# Side-chain preferences of a minibinder against a MarR-type protein

A glycine lies exposed on one helix of the target, where its lack of a side chain lets a partner approach the backbone closely. Around it are serines, threonines and several positively charged residues. The target is an HTH marR-type domain-containing protein from Alphaproteobacteria, possibly represented here by a single domain. All structures and effects on binding described below come from computation, not from experiment.

Target sequence: MRNDHSIRILINRLARLDSAAGWDGDLNPTQRAALEYLSEANQFSRSPSHVADYLGTTRGTMSQTLKALMRKGYAAEHRQKSDQRSISYELTEAGIAAVTEPNPIADAIGNLPTSVQDALKDGLLQGLRLALAANGGQSFGRCKTCAYHDAASENGFCTLLGLKLEPGENNKICIEHKEA

Starting binder, a 93-residue minibinder: GEFLEKFMDKFFKLLDKLFKKVDTDDDDYDVAMSDFYDGLEELNEIEDKEEKLELFKKYLEKLKKFLEKELGGPDEEIEKIFDEAIELFKEAL

Predicted structure:
Amino acid sequence: MRNDHSIRILINRLARLDSAAGWDGDLNPTQRAALEYLSEANQFSRSPSHVADYLGTTRGTMSQTLKALMRKGYAAEHRQKSDQRSISYELTEAGIAAVTEPNPIADAIGNLPTSVQDALKDGLLQGLRLALAANGGQSFGRCKTCAYHDAASENGFCTLLGLKLEPGENNKICIEHKEA
Amino acid sequence: GEFLEKFMDKFFKLLDKLFKKVDTDDDDYDVAMSDFYDGLEELNEIEDKEEKLELFKKYLEKLKKFLEKELGGPDEEIEKIFDEAIELFKEAL
């Protein structure tokens, strides 16, 4: 069996195991995926439509999912007060705790040697980038690897938006990410 | 709670049909849907069935006007979908 085929099968098997673990909790798989994305997305990338784009689901499904997360106390909705008509979601303390809970798949991978973990992460990220490019390609990459990122500022500067980044935001997923 | 969950499962299928007909800005869509779901949450606090139905129709009318504006006018399929949504809501009461 070719390595690319074997790797695809293993990815699918791990994803099924991970999804089965999530079913025992308070959150269904879609709700967990949305919460996990919000934990990794920068402040400009947290609208219902952004989460839907990232997860490959419909905007209607994601709007309902995010309202359900609010009802359960895991996320909070924010709207711009000024002339903006946009919505953003942010994790509550409970939401942060939920995404940082131990995960059996993450624990199993964490027992591998660090060099193996690094190689696995790098290989998966490169494969994902190629697959996304083939499909007309939003990268959903992290700001620190973005073509618009200027690292000369203390926490980084986004030349697309013309603003300084808050601490930690350069390591977050951006809906406007463009490969450097 | 439980009423909202049972109704929402059925109503999502109707909403999916509506969204395939409408090409609207993501921000405008997100706001309109958030307002609609906030309205539905308020219904959970109302015990009187007749009052619930009246308020639901009010929130549906807001959403319908949004969709009609995006399409440039009234649409027969939107009317049918909204009538079906009202009947689903009545059954859930």

The binder meets the target mainly through its second helix, which is rich in acidic residues. Each candidate carries several substitutions, all in the binder, and is compared with the parent, the best design up to that point.

## 1. Positions 12 and 24

The candidate with F to M at position 12 and T to V at position 24 seemingly has a higher predicted affinity than the starting design. In the binder's first helix, M12 rests against target G60 as the phenylalanine did. Loop residue 24, which only grazed target R59, now hydrogen-bonds to it through the backbone, and binder Y29 also settles against G60. A slightly closer fit may explain the gain. Both substitutions are carried forward.

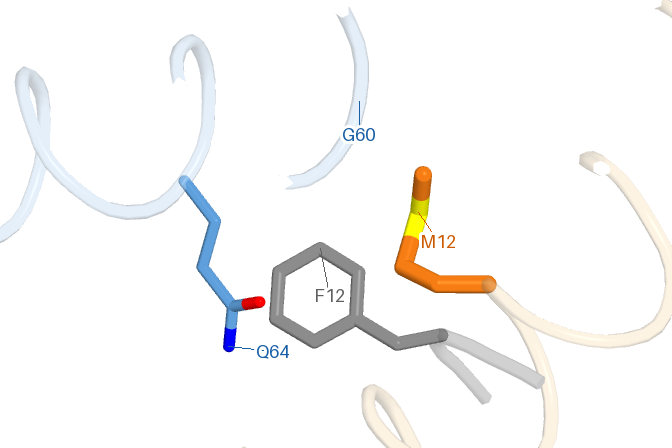
F to M at position 12 near target G60 and Q64, with the old side chain in gray, the new one in orange and target residues in blue. Only one of the repeated predictions is pictured each time, with dashes for its possible hydrogen bonds; the discussion ignores those that don't recur across predictions.

## 2. Positions 33 and 38

When introduced into the parent, M to R at position 33 and D to T at position 38 greatly impair predicted binding. No reliable complex emerges, so only the old contacts offer clues. Binder M33 lay lightly against target S63, and binder D38 formed a salt bridge with target K67. Adding a positive charge while removing a negative one plausibly suits this basic surface poorly. The parent is retained.

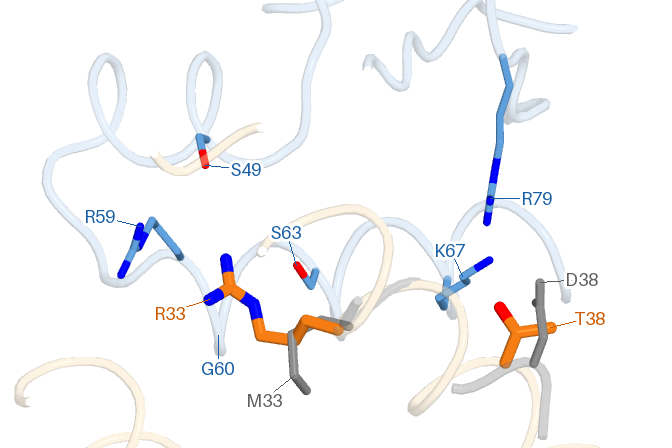
D to T at position 38 and M to R at position 33, laid onto the parent's pose near target R59, S63 and K67.

## 3. Positions 26 and 35

The binder bearing D to T at position 26 and D to S at position 35 is predicted to stick less well than the parent. The aspartates formed salt bridges with target R59 and R79, respectively, whereas their neutral replacements only brush those arginines. Binder V24 also loses its hydrogen bond. A new bridge from binder D25 to target R85 apparently fails to compensate, and the candidate is set aside.

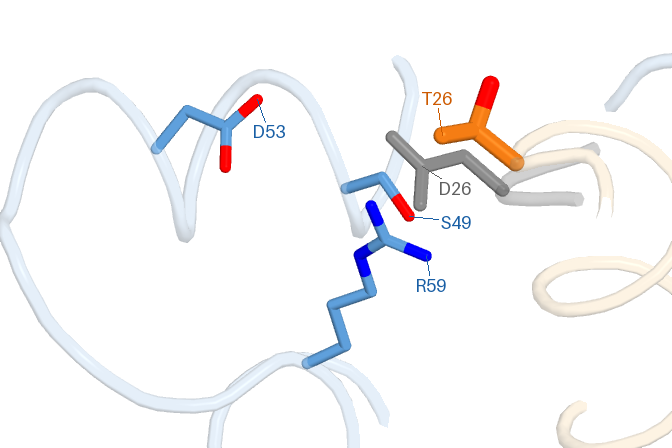
D to T at position 26, with target S49, D53 and R59.

## 4. Positions 26 and 34

D to L at position 26 and S to M at position 34, applied together, yield a looser binder in the model. Binder L26 still touches target S49 and R59 but cannot form a salt bridge. Binder M34 trades the serine's hydrogen bonds to target K67, E77 and R79 for packing against P48, S63, K67 and I87. Binder V24 and Y29 lose hydrogen bonds too. Extra packing seems a poor exchange for these polar contacts, and neither substitution is kept.

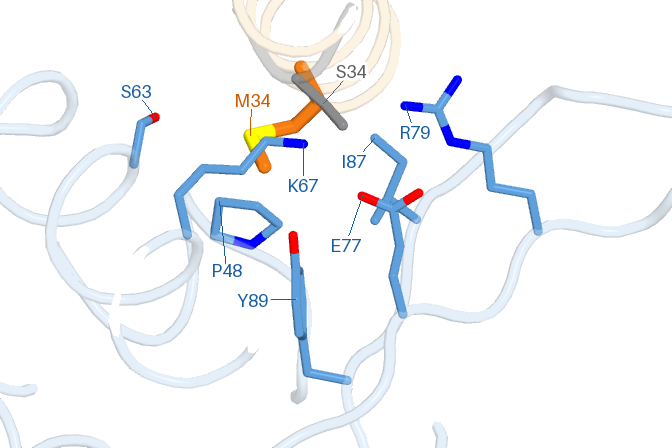
S to M at position 34, among target P48, S63, K67, E77, R79 and I87.

## 5. Positions 30 and 38

D to A at position 30, paired with D to Y at position 38, brings a large loss of predicted affinity. The candidate cannot be placed on the target with confidence. In the parent, binder D30 nestles against target P48 and S49, hydrogen-bonding to both the backbone and the side chain of the serine. An alanine side chain can do neither, while tyrosine gives up the bridge to target K67. Either loss could be responsible, and the parent stands.

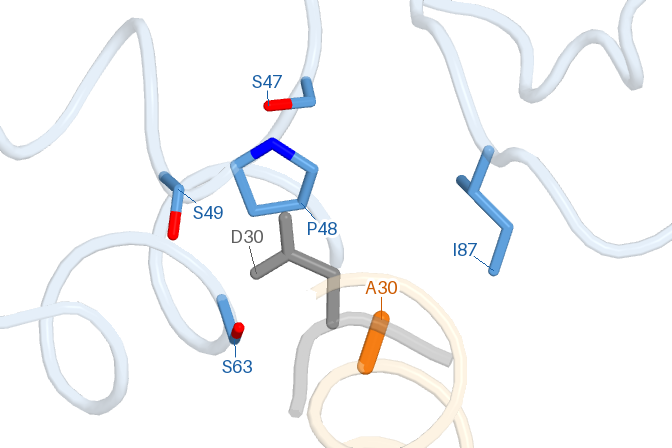
D to A at position 30, beside target S47, P48 and S49.

## 6. Positions 30 and 37

With D to A at position 30 and Y to D at position 37, modelled binding gets much worse. Again the position of the binder is unresolved. Besides removing the hydrogen bonds to target S49, the candidate gives up the ring that covered target S63, Q64 and K67. The alanine shared with the previous candidate draws suspicion, but losing a broad aromatic surface could be costly in itself. Both substitutions are dropped.

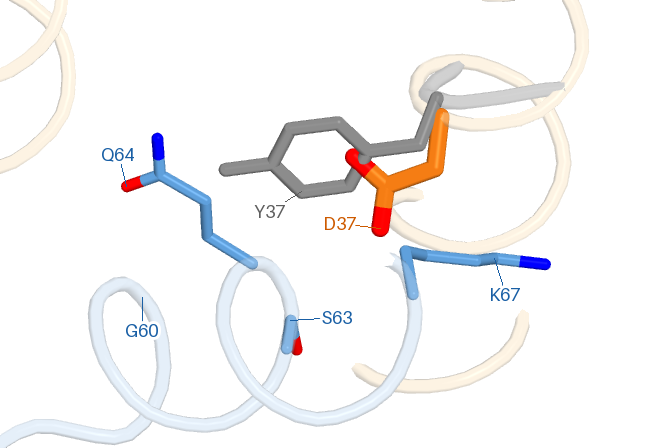
Y to D at position 37, laid onto the parent's pose beside target G60, S63, Q64 and K67.

## 7. Positions 30 and 41

For D to Q at position 30 with E to Q at position 41, the computed affinity appears far below the parent's. No dependable pose is found. Glutamine can form hydrogen bonds, but it is longer than aspartate and uncharged, so it may fit poorly against target S49. At binder position 41, it also forfeits the salt bridge with target R71. The parent is unchanged.

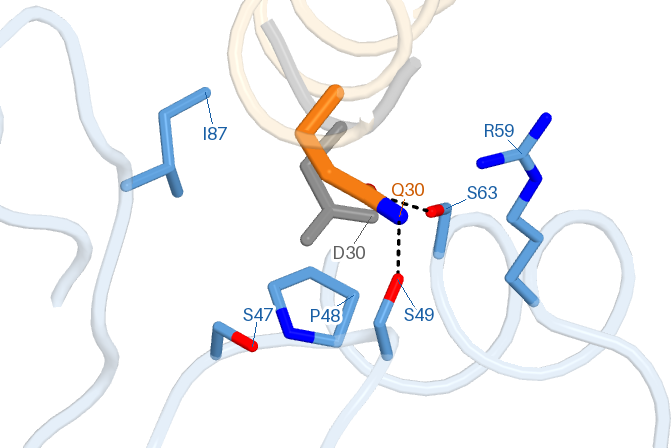
D to Q at position 30, with target S47, P48, S49 and R59.

## 8. Positions 26 and 34

Introducing D to Y at position 26 and S to Y at position 34 impairs predicted binding. Binder Y26 leans on target R59 without the former salt bridge. Binder Y34 reaches target K67, M70, E77 and I87, but of the serine's hydrogen-bond partners it keeps only E77. Elsewhere, some contacts appear and others vanish. As in candidate 4, bulk seems not to replace well-placed polar groups, and the substitutions are discarded.

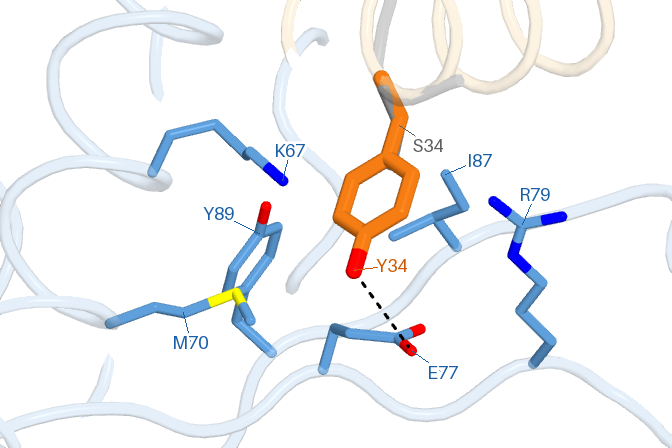
S to Y at position 34, among target K67, M70, E77, R79 and I87.

## 9. Positions 29 and 30

A binder carrying Y to W at position 29 and D to V at position 30 is expected to stick far less well than the parent. Its placement is uncertain. Binder Y29 lay against target R59 and G60 and hydrogen-bonded to the glycine backbone, an arrangement that the larger tryptophan may disturb. Valine resembles aspartate in size but offers target S49 no polar group. Neither is carried forward.

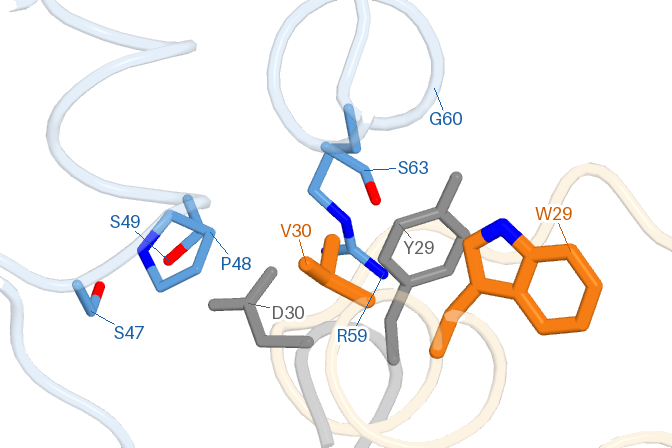
D to V at position 30 and Y to W at position 29, near target P48, S49, R59 and G60.

## 10. Positions 12, 29, 33 and 70

M to N at position 12, Y to Q at position 29, M to L at position 33 and E to K at position 70 together yield a tighter predicted binder. Binder N12 keeps the contact with target G60, adds T61 and hydrogen-bonds to Q64. Binder Q29 retains R59 but leaves G60, while binder L33 fits against both, where methionine only skimmed S63. Binder K70 has no lasting contact with the target.

Nearby, binder M8, D16 and Y37 gain contacts with target Q64, T58 and G60, respectively, although Y37 leaves K67 and the V24 hydrogen bond disappears. The gain may reflect a better fit around the glycine, but no single substitution can be credited. This candidate becomes the parent.

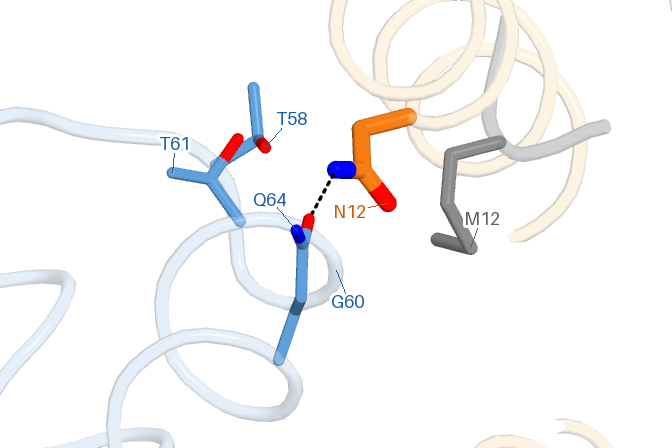
M to N at position 12, with target T58, G60, T61 and Q64.

## 11. Positions 16, 33, 37 and 38

Combining D to T at position 16, L to M at position 33, Y to W at position 37 and D to E at position 38 gives a loss of predicted affinity. Binder T16 draws back from target T58, M33 abandons R59 and G60, and W37 touches K67 but no longer G60. Binder E38 preserves the bridge to K67 with less packing. Poorer coverage of the glycine is a plausible cause, despite a new hydrogen bond from binder N12 to target T61. The parent is kept.

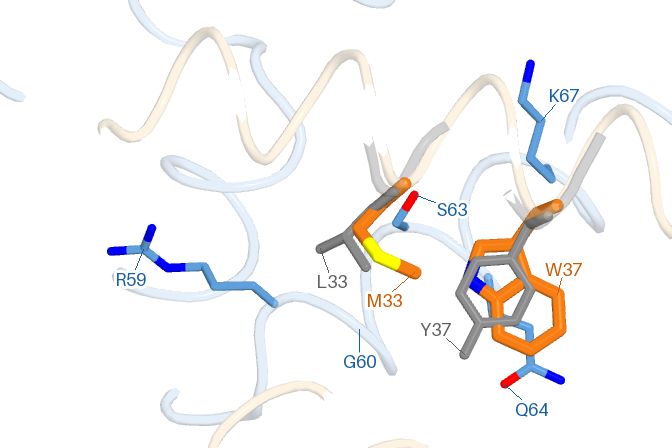
Y to W at position 37 and L to M at position 33, facing target R59, G60, S63, Q64 and K67.

## 12. Positions 28 and 30

As for D to Y at position 28 with D to M at position 30, predicted binding becomes much worse. The model settles on no trustworthy arrangement. Tyrosine cannot reproduce the salt bridge from binder D28 to target R85, and methionine places a long nonpolar chain where aspartate hydrogen-bonded to target S49. Both are rejected.

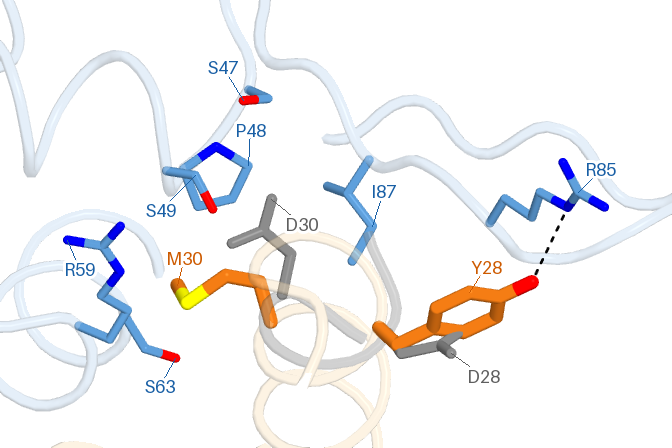
D to M at position 30 and D to Y at position 28, near target P48, S49 and R85.

## 13. Positions 12 and 27

The candidate with N to S at position 12 and D to E at position 27 appears to have a lower predicted affinity than the parent. Binder S12 hydrogen-bonds to target T61 instead of Q64, perhaps because it is too short to reach the glutamine. Binder L33 slips off target G60, though binder Y37 gains a hydrogen bond there. Binder E27, like the aspartate, scarcely meets target R85 and S86, which points tentatively to position 12. The parent remains.

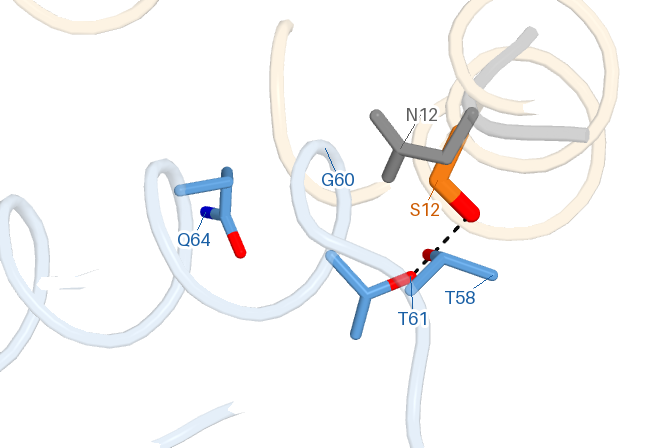
N to S at position 12, with target T58, G60, T61 and Q64.

## 14. Positions 12, 26, 30 and 35

When introduced together, N to R at position 12, D to N at positions 26 and 30, and D to G at position 35 severely impair computed binding. No credible pose results. The candidate removes the charges that paired with target R59 and R79, and adds an arginine facing an already basic site. Asparagine keeps the shape of binder D30 without its charge, but so many changes prevent a separate verdict on it. None is retained.

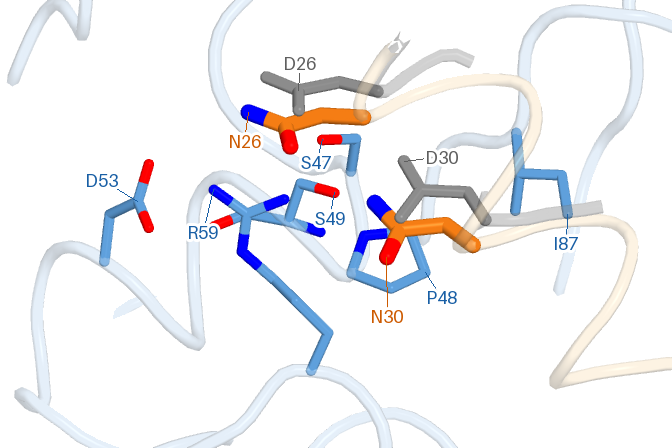
D to N at positions 30 and 26, laid onto the parent's pose near target P48, S49, D53 and R59.

## 15. Positions 7 and 27

The binder bearing F to M at position 7 and D to K at position 27 is predicted to stick better than the parent. Position 7 makes no persistent contact with the target in either form. Binder K27, replacing a marginal contact, forms a salt bridge with target D83, lies along R85 and hydrogen-bonds to S86. Binder Y37 and E41 also close in on target K67. The lysine probably helps by reaching an acidic residue in this loop, although it is not tested alone. Both substitutions pass to the new parent.

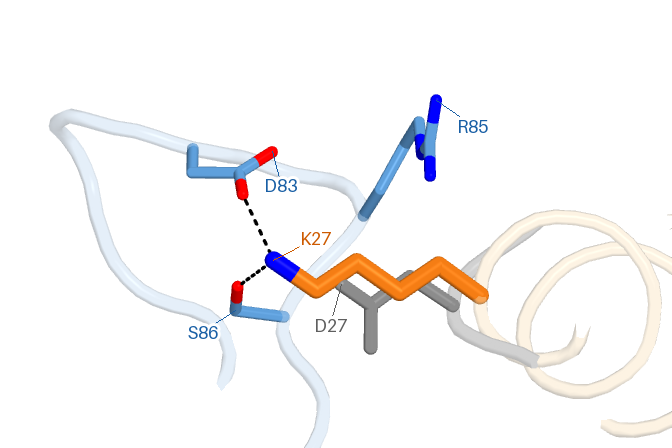
D to K at position 27, with target D83, R85 and S86.

## 16. Positions 12 and 13

N to Q at position 12 and K to E at position 13, applied to this parent, yield a looser modelled binder. Binder Q12 touches target T61 but loses G60 and the hydrogen bond to Q64, while binder E13 gives up the lysine's faint contact with T58. Binder Y37 also leaves G60, and binder D38 comes near the like charge of target E77. The longer amide may displace the binder slightly. The parent is retained.

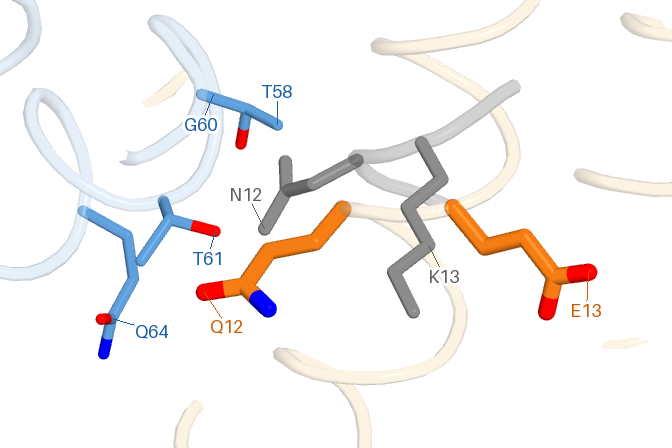
N to Q at position 12 and K to E at position 13, near target T58, G60, T61 and Q64.

## What the target favors

Candidate 15 is the best design overall, with a confidently modelled interface and far better predicted binding than the start. It carries M7, N12, V24, K27, Q29, L33 and K70 in place of the original residues.

Final sequence: GEFLEKMMDKFNKLLDKLFKKVDVDDKDQDVALSDFYDGLEELNEIEDKEEKLELFKKYLEKLKKFLEKKLGGPDEEIEKIFDEAIELFKEAL

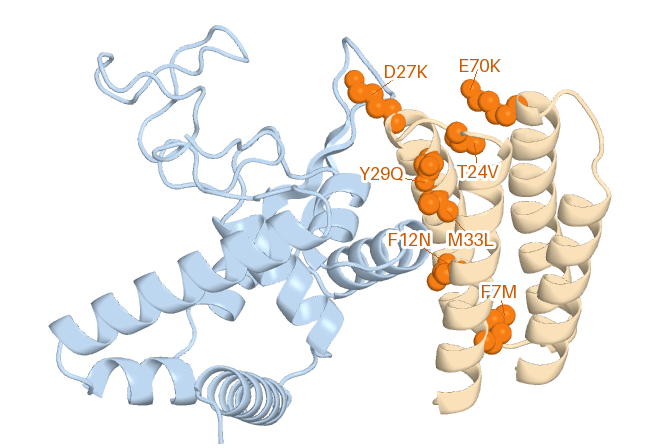
The final complex, with the target in pale blue, the binder in pale orange and side chains that differ from the start as orange spheres.

Because substitutions always come in groups, each positional preference is an inference. The predictions most consistently favor aspartate at binder position 30, against target P48 and S49: every candidate replacing it loses a well-defined pose. They also favor acidic binder residues at positions 26, 28, 35, 38 and 41, paired with target R59, R85, R79, K67 and R71, respectively. Position 27 is the exception, where lysine can reach target D83.

Around target G60, the predictions favor close coverage by binder L33 and Y37, with asparagine at position 12 hydrogen-bonding to target Q64. At binder position 34, they favor a small serine that engages target K67, E77 and R79. The changes to avoid, on this evidence, are replacing D30, neutralizing the paired acids, enlarging position 34, putting arginine at position 12 or 33, and uncovering the target's glycine.